# Substitutions in a nanobody against a Lachnospiraceae Se/S carrier-like protein

The target is the putative Se/S carrier protein-like domain-containing protein from Lachnospiraceae.

Target sequence, possibly one domain of the protein: MADNGHDFITTFFSHYGAMRYKKKCDEYQIKAKLMPVPRNLSSSCGTCVGSDRLADNVLSDPSVTDEIEQIFALDEVEKNGKTQKEYQLIFPK

Starting nanobody (VHH), numbered sequentially along the chain: DVQLQESGGGLVQAGGSLRLSCAASGSVSSFNIMGWWRQAPGKEREFVARIDDRGNTVLADSVKGRFTISIDSAENTLALQMNRLKPEDTAVYYCFAIGRRFYWGQGTQVTVSS

Computed backbone of the complex, before any changes:
Amino acid sequence: MADNGHDFITTFFSHYGAMRYKKKCDEYQIKAKLMPVPRNLSSSCGTCVGSDRLADNVLSDPSVTDEIEQIFALDEVEKNGKTQKEYQLIFPK
Amino acid sequence: DVQLQESGGGLVQAGGSLRLSCAASGSVSSFNIMGWWRQAPGKEREFVARIDDRGNTVLADSVKGRFTISIDSAENTLALQMNRLKPEDTAVYYCFAIGRRFYWGQGTQVTVSS
């Protein structure tokens, strides 16, 4: 697997944004982990949140989303006739 | 900016069906994800369904087999077909979209009577 054990990666403008997002995930009982941004992704802050599902309940809260820089989803892509998994940017478009 | 407007809510008897629509002021093709969430009185917001720009869908376990999410590109709308409705499906249903920004609708009430 070419992932970090997470189907979704969310990056933030600041470490504070990452911590707040993680806390909200906990409140909705969504499993999420604060972690370093993977080396193949770039962001303004070196801390991101990994999760095994899109945190839909948290993302419906405007007070949380103002701090989000990017969301990536792990998805299958074809390269050189082979299917492999890569993080695809799903926010912003 | 983009506006989302829900319609199709109402009162329906248990076992019935209802189709919700969400009209977007911009093209639905401009979003990576569109979907629905709901909130019943006194409860936390609950994810219902989403669809991505490749047509992949995800539904909450509580609605799998009963609800279907789709995009109608010709009508420029997102739809939620709700079948075999139960009283526990009673909630305000909200459309959402993720694209250049996060977008949320104002909600439409669905009430399922026993």

All structures and outcomes here are computed predictions, not laboratory measurements.

## Design 1: D52N/I98E

Predicted affinity following D52N/I98E falls sharply against the starting nanobody, which remains the running best. In the starting complex, D52 in CDR2 has no stable target contact, while I98 in CDR3 rests against target F91. The variant cannot be placed reliably on the target. Putting a carboxylate against an aromatic ring is the likelier cost, although neither substitution is tested alone.

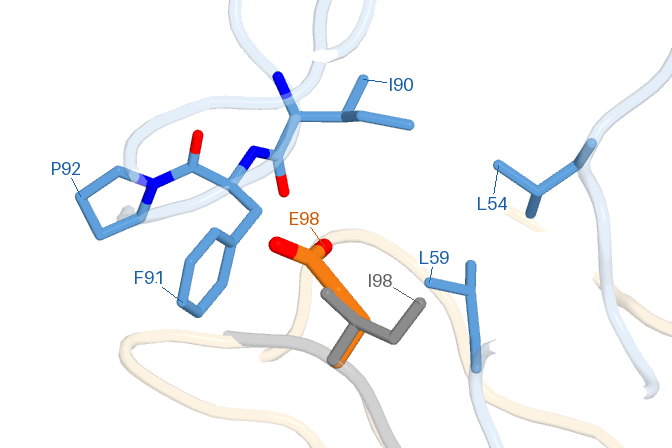
I98E overlaid on the earlier pose near target I90 and F91, with the old side chain gray, the new one orange and target residues blue. These views use one predicted model apiece and draw its polar contacts as dashes; only those that persist from model to model count as bonds in the text.

## Design 2: I98L/F102L

The I98L/F102L variant is predicted to be a much looser binder than the running best. Both original CDR3 residues touch target F91, and F102 also reaches target L59, T65 and I71. No dependable complex emerges. Leucine keeps the hydrophobic character, but may be too small to cover the patch that the phenyl ring spans.

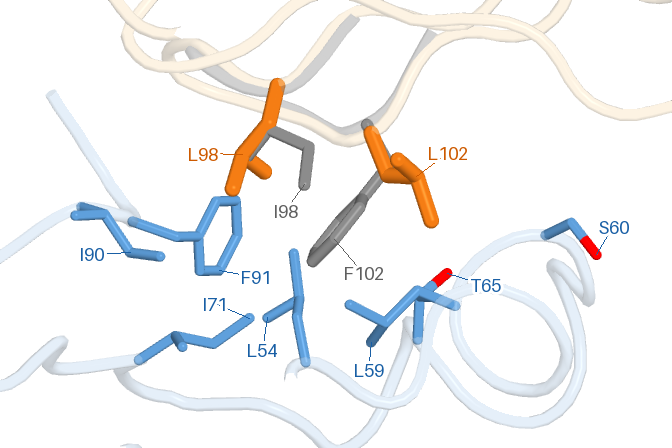
F102L and I98L overlaid on the earlier pose, with target L59, T65, I71 and F91.

## Design 3: S29N/R50Y

The modelled interaction suffers badly with S29N/R50Y. Beforehand, S29 in CDR1 hydrogen-bonds through its backbone to target K93, and R50 in CDR2 lies against target L54 while forming a salt bridge with target D56. The variant's placement is uncertain. Tyrosine could supply packing but no positive charge, which makes the salt bridge a plausible loss.

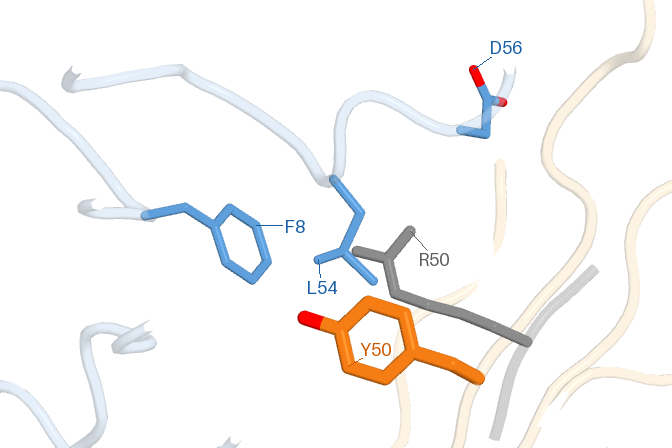
R50Y beside target F8, L54 and D56.

## Design 4: N32F/R50Y

With N32F/R50Y, predicted binding gets much worse. N32 in CDR1 sits against target I90 and K93, where a phenyl ring may be too bulky, and binder position 50 again loses the charge that pairs with target D56. The new contacts cannot be read reliably. Suspicion falls on the recurring R50Y, but its partners could each be harmful too.

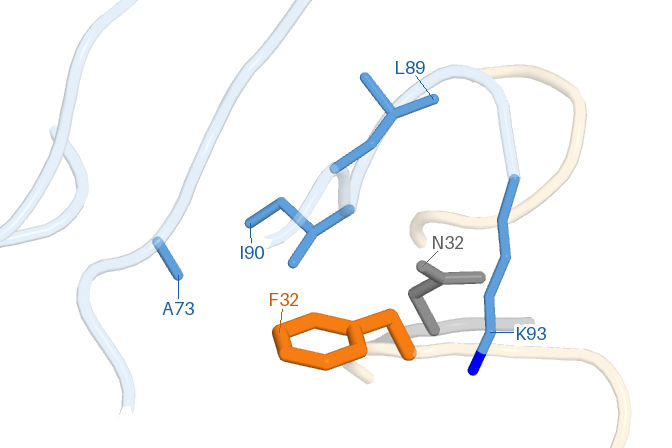
N32F beside target A73, L89, I90 and K93.

## Design 5: S29E/N32D/R50I/F102W

Computed affinity following S29E/N32D/R50I/F102W drops far below that of the running best, and no trustworthy arrangement is found. Acidic CDR1 residues might seem suited to nearby target K93. However, R50I removes the charge facing target D56, and F102W puts a larger ring into the patch around target L59 and F91. Either could outweigh any attraction gained.

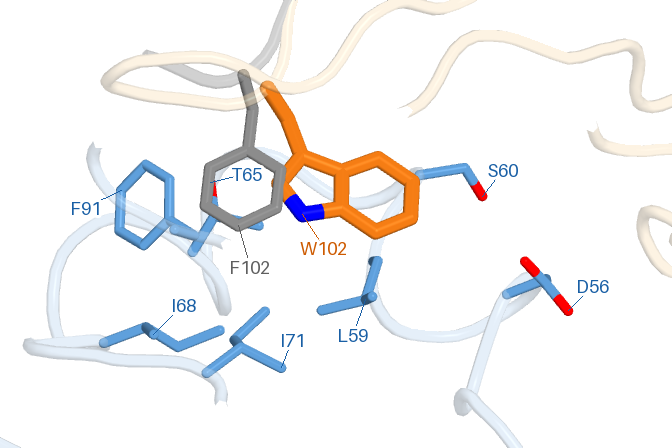
F102W overlaid on the earlier pose, with target L59, T65, I71 and F91.

## Design 6: S30T/R50K/R54K/F96Y

Here it is S30T/R50K/R54K/F96Y under evaluation, and the binder is predicted to be far looser. Originally, binder S30 only grazes target K93, F96 has no persistent contact, and R50 and R54 pair with target D56 and D75 respectively. The variant has no well-defined binding mode. Lysine preserves charge but lacks arginine's reach and broad hydrogen-bonding group, which may matter, as may the added hydroxyl at binder position 96.

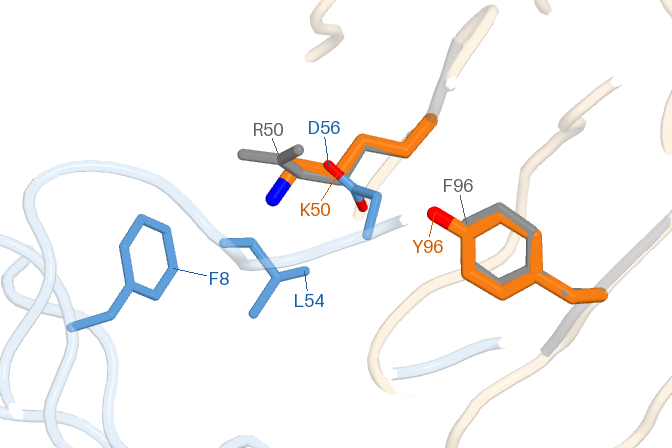
R50K and F96Y overlaid on the earlier pose, with target F8, L54 and D56.

## Design 7: N32Q/R101S

The predicted interaction suffers with N32Q/R101S, though less severely than in the preceding designs. Binder N32 contacts target I90 and K93, whereas R101 in CDR3 only brushes target F91. A longer amide may fit poorly at position 32, but without a reliable model of the complex this remains conjecture.

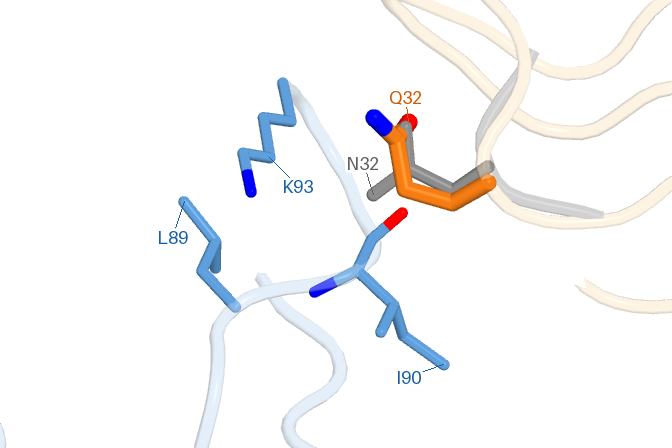
N32Q beside target L89, I90 and K93.

## Design 8: G99N/R100G

When it comes to G99N/R100G, modelled binding gets much worse. Binder G99 makes a backbone-to-backbone hydrogen bond with target K93, and R100 skims target F91, P92 and K93. The variant cannot be positioned with confidence. Glycine allows backbone angles that other residues disfavor, so shifting it along CDR3 may reshape the loop that presents this bond.

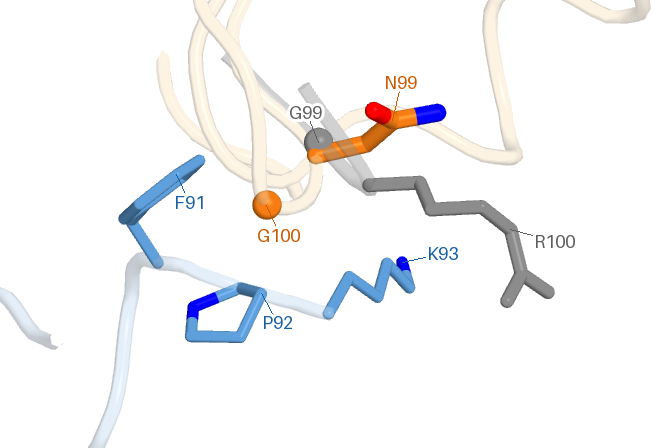
R100G and G99N overlaid on the earlier pose, with target F91, P92 and K93.

## Design 9: F31L/I98L

Predicted affinity increases following F31L/I98L, and this design becomes the running best. Binder L98 keeps the contact with target F91 and adds target I90, while position 31 loses its faint touch on target K93. Framework W37 trades packing against target S60 for a hydrogen bond to the backbone of target D56. Binder S29 loses its hydrogen bond to target K93, and N32 its packing there.

Leucine's different branching may fit the hydrophobic strand better, though F31L could contribute. The result also points to F102L as the likelier problem in design 2.

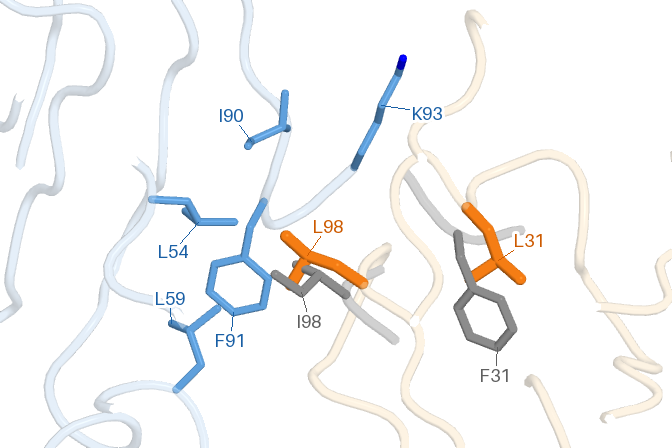
I98L and F31L with target L59, I90, F91 and K93.

## Design 10: R54G/N56S

The R54G/N56S variant is predicted to bind about as tightly as the running best, and is not carried forward. Glycine removes the CDR2 salt bridge with target D75, and binder position 56 makes no lasting contact as either residue. That bridge appears dispensable in this background, perhaps because water competes well for its charges.

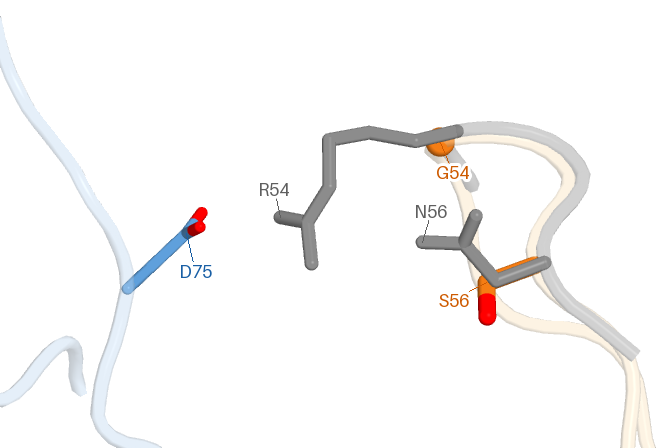
R54G and N56S near target D75.

## Design 11: N32G/F96L

The modelled interaction benefits from N32G/F96L, and both substitutions join the running best. Binder N32 had packed against target I90 and hydrogen-bonded to its backbone; glycine hardly reaches it. In exchange, binder I33 settles against target I90, F47 packs against target N57, and D53 forms a salt bridge with target K93. Framework E44 loses a hydrogen bond to target Y28.

Binder position 96 only grazes target L59 before and after. Removing the side chain at 32 may let its neighbors seat better, but an indirect effect of F96L is also possible.

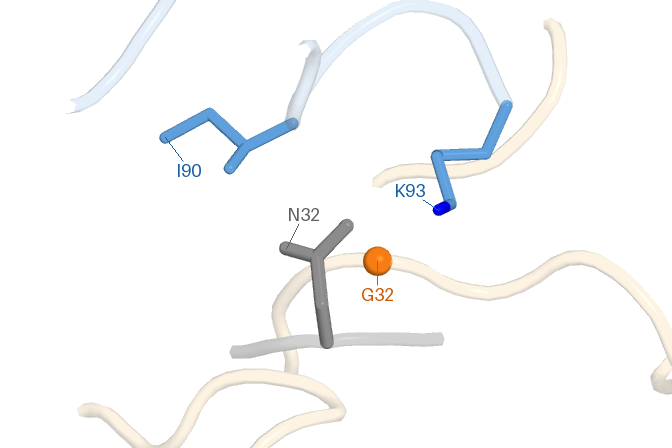
N32G beside target I90 and K93.

## Design 12: S30E/D53Y/R54H/L98Y

With S30E/D53Y/R54H/L98Y, predicted binding stays about where it was, and the running best is unchanged. Binder Y98 extends from target F91 to L59 and I90. In CDR2, Y53 and H54 hydrogen-bond to target D75, and Y53 also meets target I90.

Against these gains, the salt bridges to target K93 and D75 disappear, and binder positions 30, 33 and 47 lose packing. The changes plausibly cancel, and position 98 evidently has room for an aromatic ring in this combination.

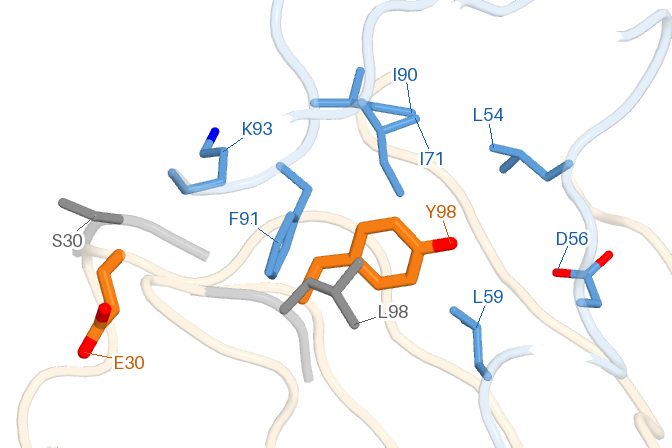
L98Y and S30E with target L59, I90, F91 and K93.

## Design 13: G32N/R54D/N56S/L96F

Computed affinity decreases steeply following G32N/R54D/N56S/L96F. Binder N32 regains its hydrogen bond to the backbone of target I90, but I33 leaves that residue and W37 leaves target L59. Binder D54 and S56 make no stable contact. Undoing design 11 probably accounts for part of the loss, and replacing arginine with an acid near target D75 may add repulsion.

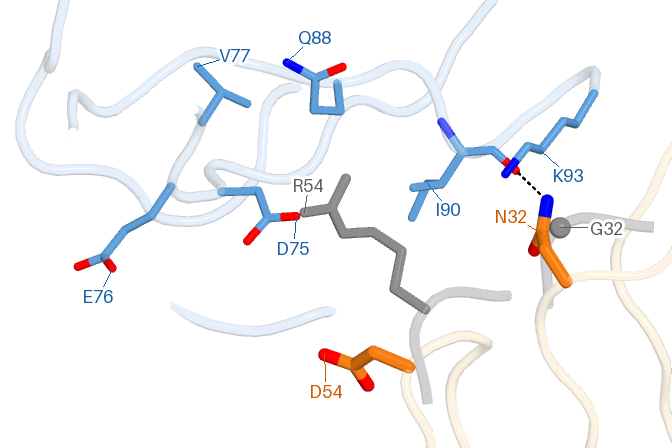
G32N and R54D with target D75, E76, I90 and K93.

## Design 14: G32K/D53L

G32K/D53L yields a binder predicted to be far looser than the running best. Binder K32 lies against target I90 and K93, bringing like charges together, while L53 cannot keep the salt bridge to that target lysine. Binder I33 again loses target I90. A new backbone hydrogen bond from binder R100 to target K93 seems insufficient to offset the exchange of attraction for repulsion.

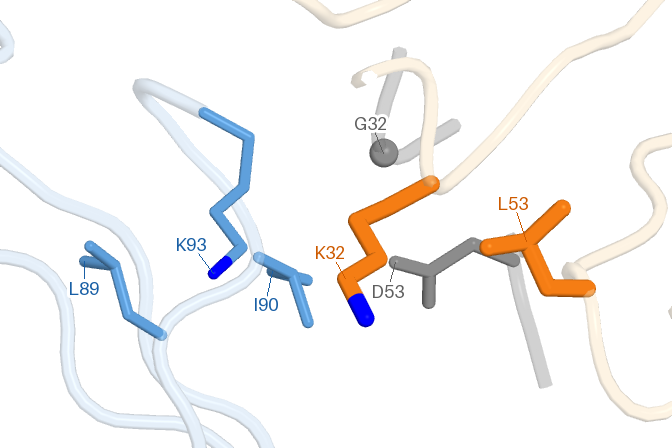
G32K and D53L beside target L89, I90 and K93.

## Design 15: G32N/R54G/N56S/R101P

The predicted interaction suffers heavily with G32N/R54G/N56S/R101P. Binder N32 again bonds to the backbone of target I90, and positions 54 and 56 lose touch with target D75. In CDR3, P101 makes no steady contact, R100 gains target F91 and the backbones of target I68 and E69, and G99 loses its backbone bond to target K93.

Since R54G/N56S was tolerated earlier, the likelier causes are the restored asparagine and a loop rearranged by proline.

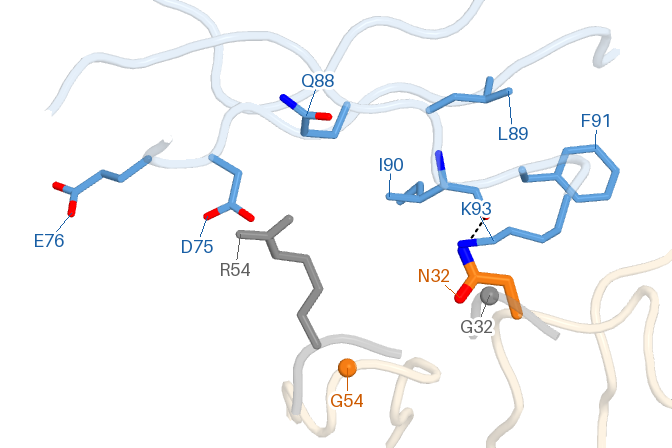
G32N and R54G with target D75, I90, F91 and K93.

## Design 16: R54Y/F102W

For R54Y/F102W, modelled binding gets much worse. Binder Y54 gives up the salt bridge and only skims target D75 and Q88. Binder W102 retains target T65 and F91 and adds I68, but replaces packing against target L59 with a hydrogen bond to its backbone. The contacts alone do not explain so large a drop. Given the tolerance at position 54 in designs 10 and 12, a poorly fitting indole is a reasonable suspect.

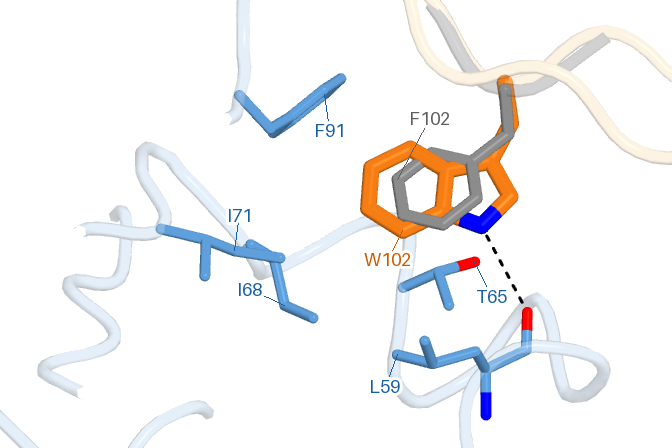
F102W among target L59, T65, I68, I71 and F91.

## Design 17: L31F/G32N/R54G/L98I

Relative to the running best, predicted affinity decreases following L31F/G32N/R54G/L98I. Binder position 31 stays off the target, I98 still meets target F91, and N32 takes over from I33 against target I90. The salt bridges from binder positions 53 and 54 are lost. L96 is retained, so it is not enough to preserve the earlier gains against these combined changes.

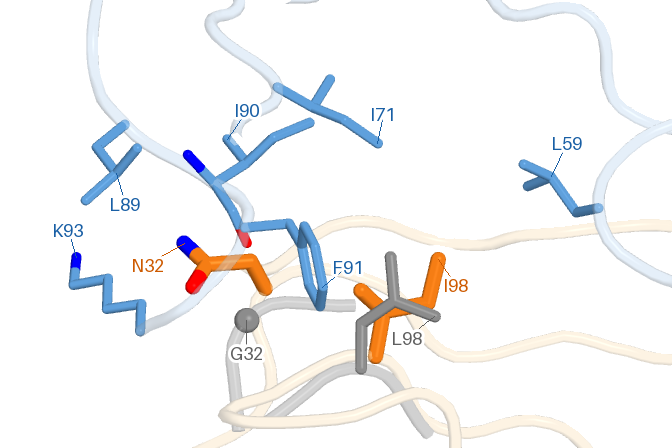
L98I and G32N with target L59, I90, F91 and K93.

## Design 18: L31F/D53E/R100I/R101H

The L31F/D53E/R100I/R101H variant is predicted to be a tighter binder, and becomes the running best. The longer binder E53 keeps the salt bridge with target K93 and also packs against it. Binder I100 makes a backbone-to-backbone hydrogen bond with the same lysine, which R100 only brushed. Binder F31 has no stable contact, and H101, like the arginine before it, only grazes target F91.

Closer engagement of target K93, with less positive charge nearby, may explain the gain, though no substitution is isolated. One possible liability appears: binder D52 now lies near the like-charged target D75.

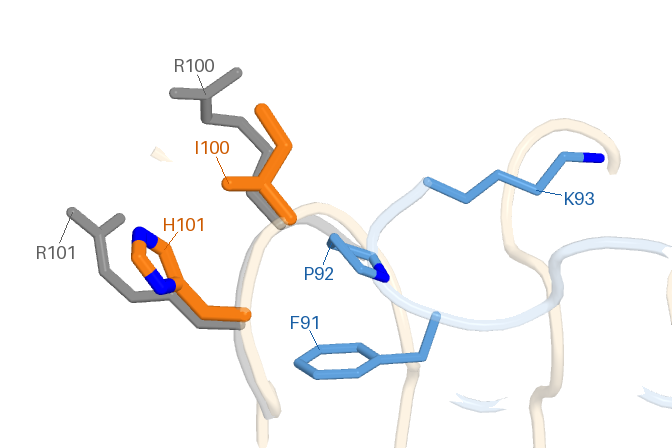
R100I and R101H beside target F91, P92 and K93.

## The overall best: N32G/D53E/F96L/I98L/R100I/R101H

Design 18 is the overall best, with a confidently modelled interface and predicted binding far better than the starting nanobody's. It accumulates designs 9, 11 and 18, with position 31 returned to phenylalanine.

Final sequence: DVQLQESGGGLVQAGGSLRLSCAASGSVSSFGIMGWWRQAPGKEREFVARIDERGNTVLADSVKGRFTISIDSAENTLALQMNRLKPEDTAVYYCLALGIHFYWGQGTQVTVSS

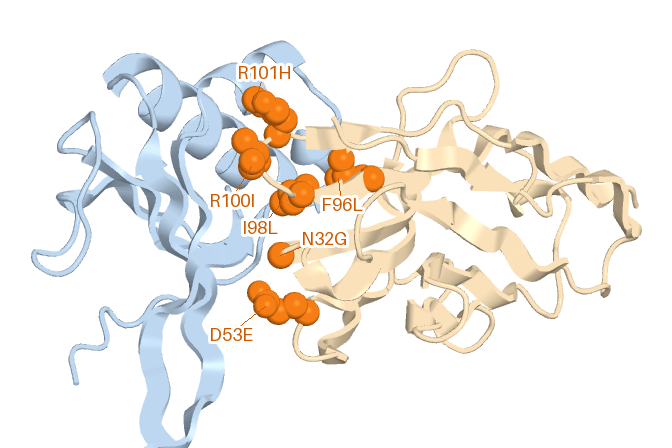
The whole final complex, with the target pale blue, the binder pale orange and side chains that differ from the start as orange spheres.

## What this target wants from a binder

The predictions favor hydrophobic cover of target L59, T65, I90 and F91, supplied by binder F102, L98 and I33. Glycine at binder position 32 appears to make room for I33. The framework holds the neighboring helix, with binder W37, R45, F47 and W104 contacting target D56, N57, L59 and S60.

Around that core, the favored design pairs binder R50 with target D56, binder E53 with target K93 and, less critically, binder R54 with target D75. The backbones of binder G99 and I100 also hold target K93, so CDR3 shape probably matters alongside side-chain chemistry.

The predictions disfavor designs that replace binder R50, G99 or F102, restore a side chain at 32, put proline at 101, or place lysine at 32 or aspartate at 54 near a like charge. Every design changes several residues at once, so these preferences for individual positions remain inferences.